Student: One tyrosine in this site has both an isoleucine and an alanine of the nanobody leaning on it. It belongs to the target, an Imm1 family immunity protein from Klenkia terrae.

Target: MSTGTDVTMTWDGDGDRDPLSAPTTTDLTAAIERLDGARWSLVTVHRADGDLVVGGSAARGLIVYADLGPGRCWTALGTDRAGEDEVELVAGGQPGNYPSRVVLGLDAAVAAAAAFLTTGSLAPEIGWEEN

Starting nanobody: QVQLQESGGGLVQAGGSLRLSCAASGRTDIIKIMAWFRQTPGKEREFVAAIRLHIDATLYADSVKGRLTISRGNAKNTVSLQMNVLKPDDTAVYYCAASEGMFGYKYDYWGQGTQVTVSS

Co-folded model of the target and the binder:
Amino acid sequence: MSTGTDVTMTWDGDGDRDPLSAPTTTDLTAAIERLDGARWSLVTVHRADGDLVVGGSAARGLIVYADLGPGRCWTALGTDRAGEDEVELVAGGQPGNYPSRVVLGLDAAVAAAAAFLTTGSLAPEIGWEEN
Amino acid sequence: QVQLQESGGGLVQAGGSLRLSCAASGRTDIIKIMAWFRQTPGKEREFVAAIRLHIDATLYADSVKGRLTISRGNAKNTVSLQMNVLKPDDTAVYYCAASEGMFGYKYDYWGQGTQVTVSS
């Protein structure tokens, strides 16, 4: 099955990076594992039907956000879905204080991103908060 | 397409508190981030605080951490900046800004500004 040229992956870092066309799940996993909240702090999957963003640090915590169009935005929930403690993370080069309920571990973030890459859908095993 | 209106500025004694508000109108559904900047005479505009509206994630400049708090306001499409333990150095015009980008920081919309003056 061909994913076509409509699916791309971008990431932050040096600023002049060309998008990766037709990324594989291996490409995506490697990009997310590289996130360190410093030189590398954001990965975005671009599809015709929406974007999914993974930000933060593989070691410290990750944020996953899906923008499927106006009024159709979703934030992935971590295991503590009611958590309000602040976690300081850098995403897209920007520090921020994030409520702990939206902070995911590496495996969950990769699963959410891979599902979106391959299907365009929100991973069903992940909790999602609609905005 | 988006208009931003600040309010709540004024004159306050050092050590005092002030609460600024910014109301967004128009196509507010496209706004991902709202922020406060300030500008003192003769200086470049300076970032103060931001909030990602869908996540309630906040960011503060180091110079204001612990004294200023950005939050969603009580009214629809409003954010507030609670300013405590004010110093003369906090005197500035405070601008509300908004971005359509979730993690990029190009601020597409700006308010007219509200004056905050902290007397010693």
């Amino acid at each position: 099955m061909s994913t076509g040229t409509d699916v791309t992956m971008t990431w932050d870092g040096d600023g002049d990076r060309d998008p990766l066309s037709a990324p594989t799940t291996t490409d995506l996993t490697a990009a997310i594992e590289r996130l360190d909240g410093a030189r590398w702090s954001l990965v975005t999957v671009h599809r015709a039907d929406g974007d999914l963003v993974v930000g933060g640090s593989a070691a410290r915590g990750l944020i996953v956000y899906a923008d499927l169009g106006p009024g159709r935005c979703w934030t992935a929930l971590g295991t503590d879905r009611a958590g309000e403690d602040e976690v300081e993370l850098v995403a897209g080069g920007q520090p921020g204080n994030y409520p702990s309920r939206v902070v995911l571990g590496l495996d969950a973030a990769v699963a959410a991103a891979a599902a979106f890459l391959t299907t365009g859908s929100l991973a069903p095993e992940i909790g999602w908060e609609e905005n | 397409q988006v208009q931003l209106q600040e309010s709540g500025g004024g004159l306050v004694q050092a050590g005092g508190s002030l609460r600024l508000s910014c109301a967004a109108s128009g196509r507010t559904d496209i706004i991902k981030i709202m922020a406060w900047f300030r500008q003192t005479p003769g200086k470049e505009r300076e970032f103060v605080a931001a909030i990602r509206l869908h996540i309630d994630a906040t960011l503060y400049a180091d110079s204001v951490k612990g004294r200023l708090t950005i939050s969603r306001g009580n009214a629809k499409n409003t954010v507030s900046l609670q300013m405590n333990v004010l110093k003369p150095d906090d005197t500035a015009v405070y601008y509300c800004a908004a971005s359509e980008g979730m993690f990029g920081y190009k601020y597409d919309y700006w308010g007219q500004g509200t004056q905050v003056t902290v007397s010693s």

How does the rest fit?

Tutor: Numbering sequentially along each chain, that tyrosine is the target's Y98. The binder's CDR2 loop lies against it and runs alongside the target's N97, while CDR3 reaches a hydrophobic patch made of the target's L42, V53 and A91. Every structure and binding change here is a computed prediction, not an observation.

Student: The opening round is F103H+Y105T, in the binder's CDR3. What happens?

Tutor: It is predicted to bind worse than the start. F103 originally rests on that hydrophobic patch, and Y105 on the target's Q94. A polar histidine may suit the patch less, but the variant has no reliable placement, so its contacts are unknown.

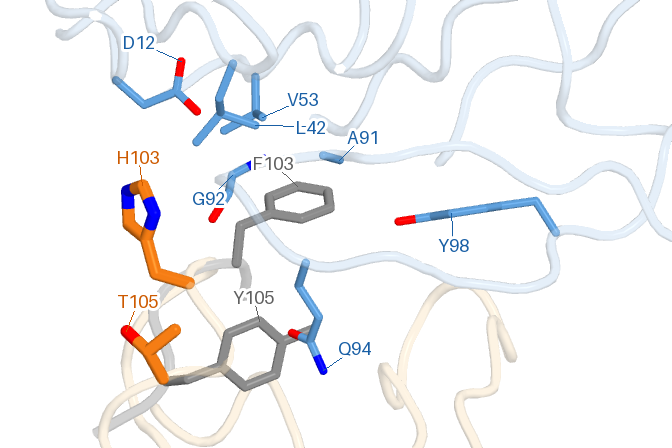
F103H+Y105T near the target's L42, V53, A91 and Q94, with old side chains gray, new ones orange and target residues blue. In every panel, a dashed line is a polar contact in that particular model; the text counts only contacts that most of the models share.

Student: What about M102Y, also in CDR3?

Tutor: That is a poorer predicted binder. The binder's M102 lies against the target's Y65, where a flexible chain may fit more easily than a rigid ring. This is conjecture, since the new complex is uncertain.

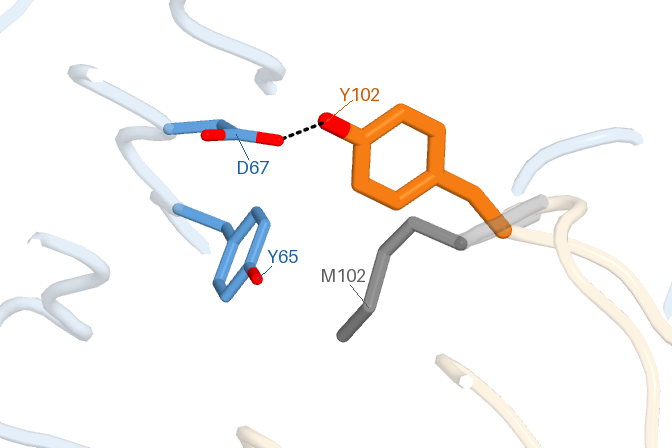
M102Y with the target's Y65 and D67.

Student: And D29T+I55V+T58S?

Tutor: It is inferior by the score. In the start, CDR1's D29 only grazes the target's P70, I55 meets Y98, and T58 hydrogen-bonds through the backbone with N97. Both CDR2 mutations remove a methyl group, but without a dependable structure none of the three can be blamed.

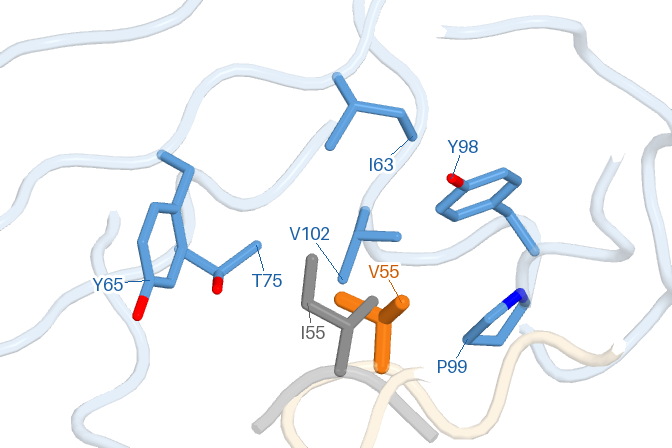
I55V among the target's I63, Y65 and Y98.

Student: How does I55Y+F103R+Y105D fare?

Tutor: The prediction is for worse binding, with the arrangement unresolved. The binder puts a larger residue beside the target's Y98, a positive charge at the hydrophobic patch and an acid by Q94. Burying a charge is usually costly, though that effect is not isolated here.

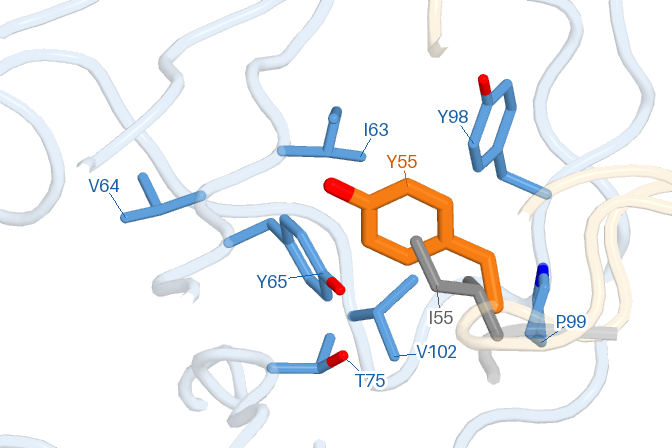
I55Y with the target's I63, Y65, Y98 and P99.

Student: What comes of A57Q+L59Y+Y105D?

Tutor: A poorer predicted binder. The binder's A57, L59 and Y105 originally touch the target's Y98, P95 and Q94, respectively. The larger CDR2 side chains might crowd that strand, but the model cannot place this variant convincingly.

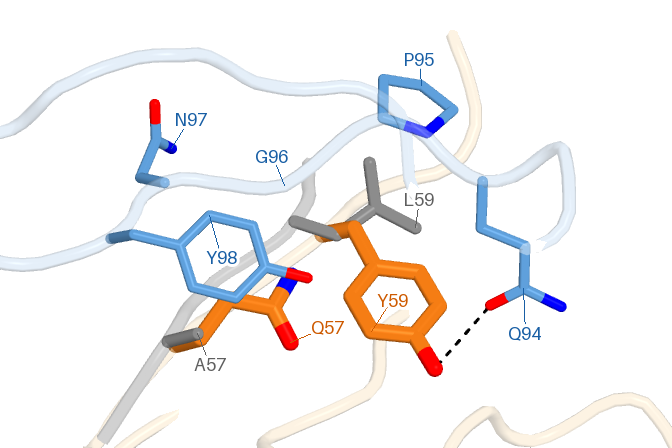
A57Q+L59Y along the target's Q94 to Y98.

Student: And T58Q+F103M?

Tutor: By the score it is inferior, and its position is in doubt. The binder's T58 has a branched side chain that favors extended backbone, which may help its pairing with the target's N97. Glutamine lacks that branch, while methionine gives up F103's flat ring. Either could matter.

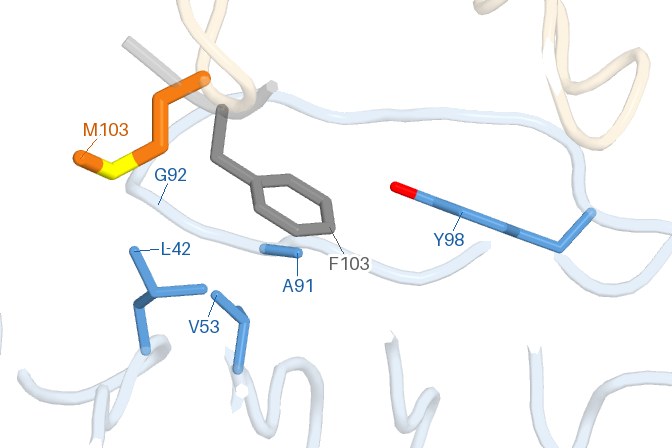
F103M, overlaid on the earlier design's pose, with the target's L42, V53 and A91.

Student: What does D56N+F103L+Y105V do?

Tutor: It is predicted to bind worse. CDR2's D56, which just brushes the target's N97 and P99, loses its charge, and the aromatic residues at the hydrophobic patch and Q94 both shrink. The resulting contacts are too uncertain to interpret.

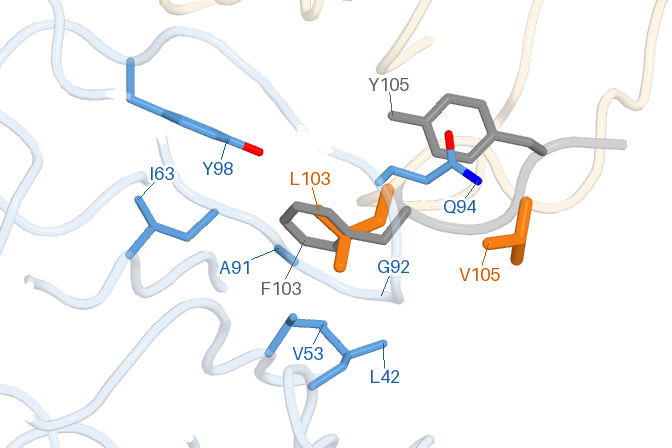
F103L+Y105V with the target's L42, V53, A91 and Q94.

Student: And F103I alone?

Tutor: It too is a poorer predicted binder, with no trustworthy placement, so the start remains the running best. Isoleucine is hydrophobic, which suggests that the target's L42, V53 and A91 need a particular size or shape as well.

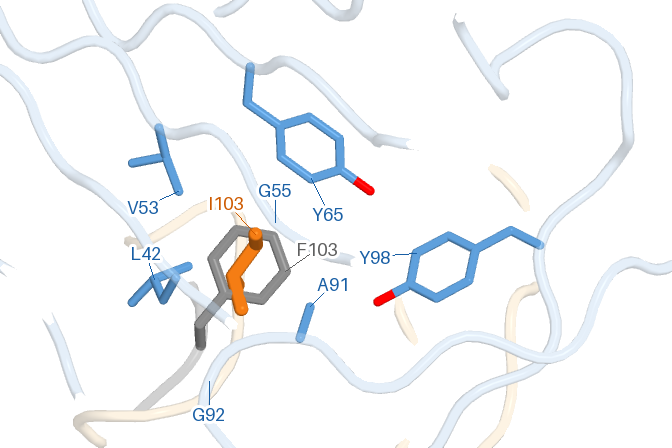
F103I with the target's L42, V53 and A91.

Student: What about G101R in CDR3?

Tutor: It is predicted to bind far better and becomes the running best. Neither the glycine nor the arginine makes lasting contact with the target. The gains appear at the binder's H54 in CDR2, which now hydrogen-bonds to the target's Y65, touches C73 and forms a backbone hydrogen bond with T75. Replacing a flexible glycine may steady the loops, but the contacts do not reveal the cause.

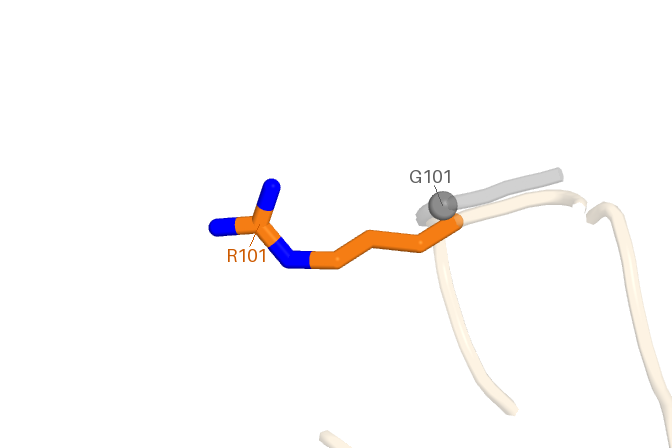
G101R, with no target residue near enough to draw.

Student: On top of that, how does I33A+R52Y+K106E do?

Tutor: It is superior by the score, and all three mutations carry forward. Binder positions 33 and 106 stay clear of the target. In CDR2, R52 hydrogen-bonds to the target's Q94 and Y98, whereas Y52 retains only the Q94 bond. The binder's L59 moves from the target's P95 to Q94 and G96, and the binder's K65 gains a salt bridge with the target's E88. The fit seems to shift, though no single mutation can take the credit.

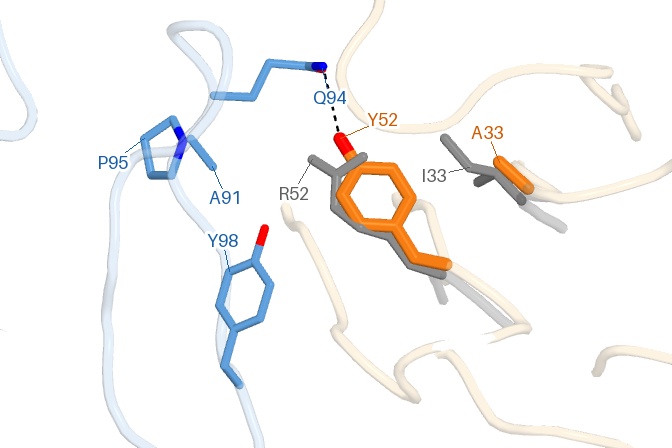
R52Y+I33A with the target's A91, Q94, P95 and Y98.

Student: What happens with D29S+Y52E?

Tutor: Predicted binding is worse than for the running best. The binder's S29 skims the target's P70, and E52 still hydrogen-bonds to Q94. However, the binder's L59 slips back to P95 and its K65 loses the bridge to E88. Keeping the Q94 bond is apparently not enough, and the ring may help position the loop.

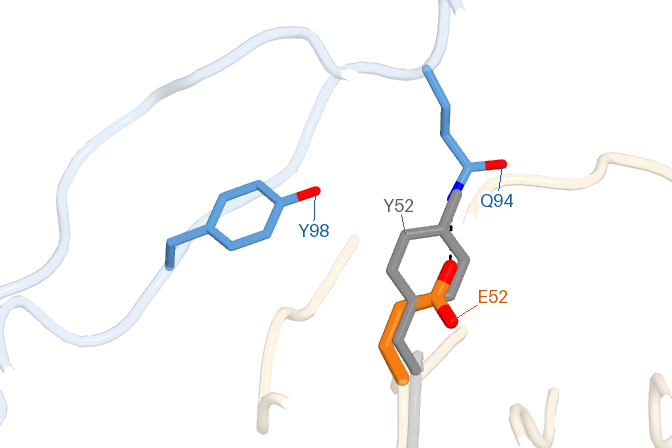
Y52E with the target's Q94 and Y98.

Student: And F103L by itself?

Tutor: That is a far poorer predicted binder. Leucine keeps the target's V53, but trades L42 and A91 for I63 and Y98. Elsewhere, the binder's K32 in CDR1 loses its salt bridge to the target's D67, Y52 its hydrogen bond to Q94, and H54 its bond to Y65. New contacts, such as the binder's F47 against Q94, do not compensate. The phenylalanine seems to seat the whole interface.

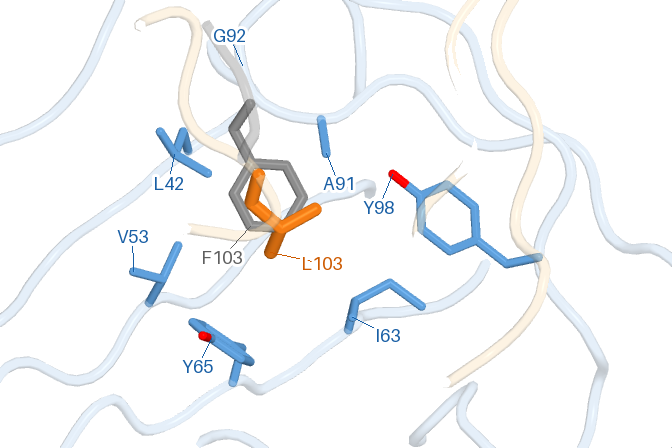
F103L among the target's L42, V53, I63, A91 and Y98.

Student: What about L53N in CDR2?

Tutor: It is far inferior by the score. The binder's L53 has no persistent target contact, and asparagine only grazes the target's N131. Yet the binder's H54 loses its hydrogen bond to the target's Y65, and the binder's K65 its bridge to E88. The leucine may support the loop that presents H54.

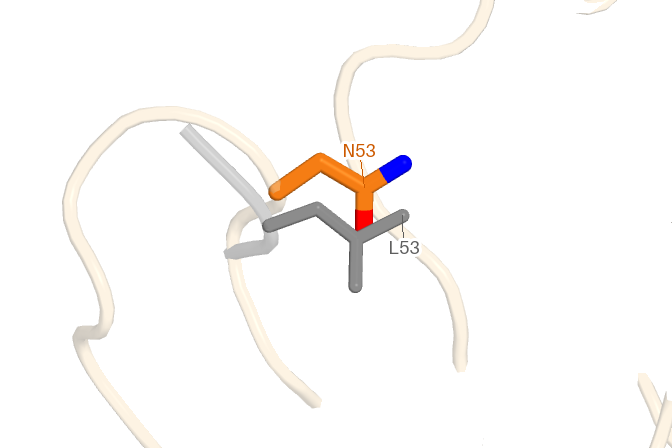
L53N, with no target residue within drawing range.

Student: How does I55V+D56I+F103G fare?

Tutor: It is predicted to bind far worse. The binder's V55 still meets the target's Y65 and Y98, as I55 does. But D56 forms a salt bridge with the target's R101 in the running best, which isoleucine cannot do, and glycine leaves the hydrophobic patch uncovered. The binder's H54 also loses its Y65 bond and its packing against N131. These losses cannot be weighed separately.

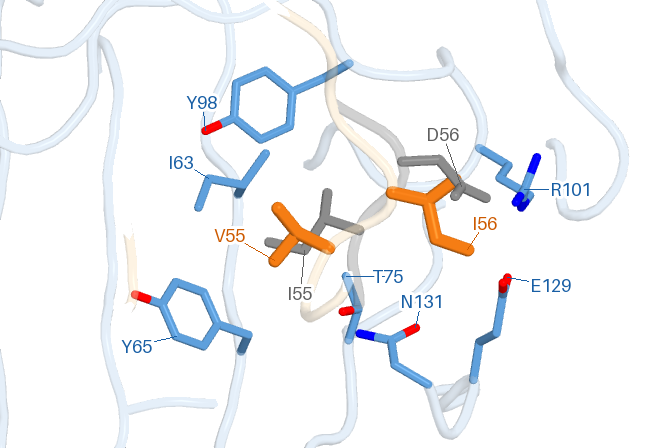
I55V+D56I with the target's Y65, Y98, R101 and E129.

Student: And Y52F+F103Y?

Tutor: The pair gives a far poorer predicted binder. Without its hydroxyl, binder residue 52 loses the hydrogen bond to the target's Q94. Y103 still covers L42, V53 and A91, but brings a hydroxyl to a nonpolar surface. Either could be costly, and the binder's H54 again loses its bond to the target's Y65.

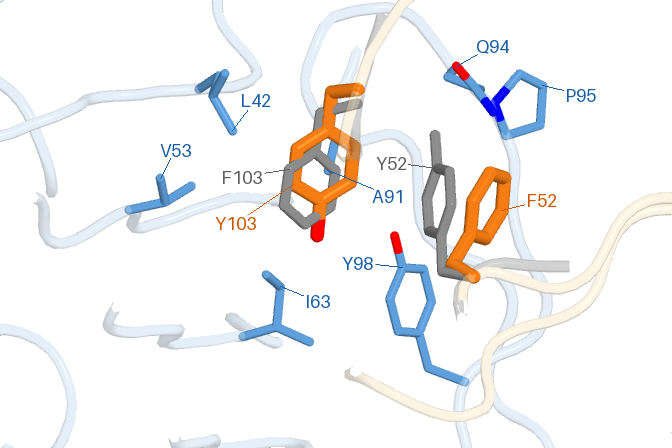
F103Y+Y52F with the target's L42, V53, A91 and Q94.

Student: What does G104K+Y105H do in CDR3?

Tutor: It is predicted to bind better and becomes the running best. The binder's G104 makes a backbone hydrogen bond with the target's Q94, which K104 merely brushes. H105 stays against Q94 and hydrogen-bonds to it, replacing Y105's bond to the backbone of the target's G93. The binder's L59 also regains P95. A small polar ring plausibly suits the glutamine's amide, though the two mutations are not separated.

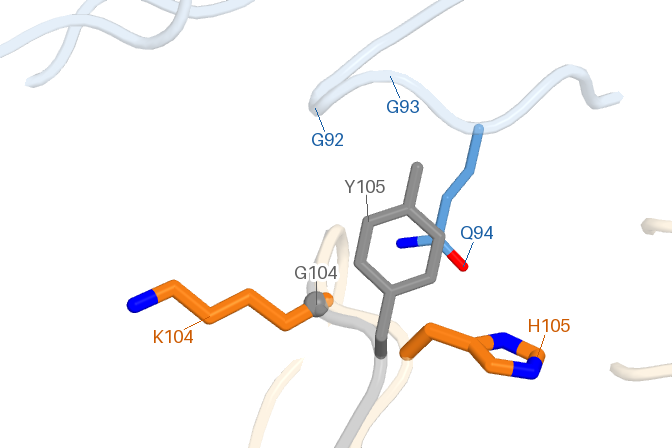
Y105H+G104K with the target's G92, G93 and Q94.

Student: Which design is best overall?

Tutor: That one, carrying I33A+R52Y+G101R+G104K+Y105H+K106E. It is predicted to bind far better than the start, with a confidently modelled interface.

Final nanobody: QVQLQESGGGLVQAGGSLRLSCAASGRTDIIKAMAWFRQTPGKEREFVAAIYLHIDATLYADSVKGRLTISRGNAKNTVSLQMNVLKPDDTAVYYCAASERMFKHEYDYWGQGTQVTVSS

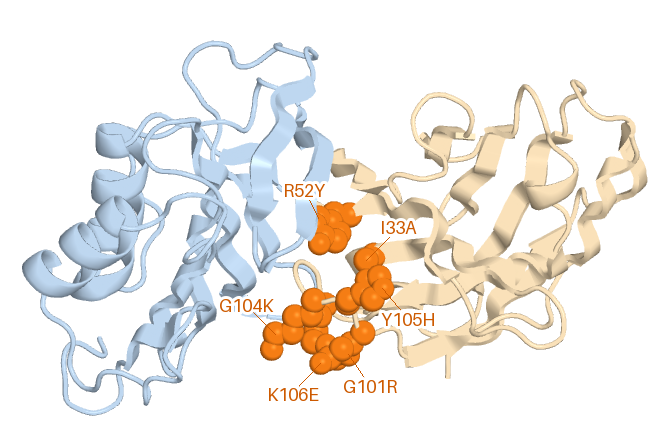
The final complex, with the target pale blue, the binder pale orange and side chains that differ from the start as orange spheres.

Student: So what does this target want from a binder?

Tutor: The predictions favor phenylalanine at binder position 103, against the target's L42, V53, I63 and A91. Around the target's Q94, they favor rings that can hydrogen-bond, as the binder's Y52 and H105 do. The binder's H54 bonds to the target's Y65, a link missing from every variant with far worse predicted binding.

Nonpolar binder residues supply the packing: I55 and A57 at the target's Y98, M102 at Y65, and L59 along Q94 to G96, with T58 pairing to N97's backbone. The binder's K32 and D56 complement the target's D67 and R101, although D56 also sits near the like-charged E129.

Away from direct contact, the predictions favor arginine over glycine at binder position 101. They argue against asparagine in place of the binder's L53, tyrosine in place of its M102, and replacing F103, even with leucine or isoleucine.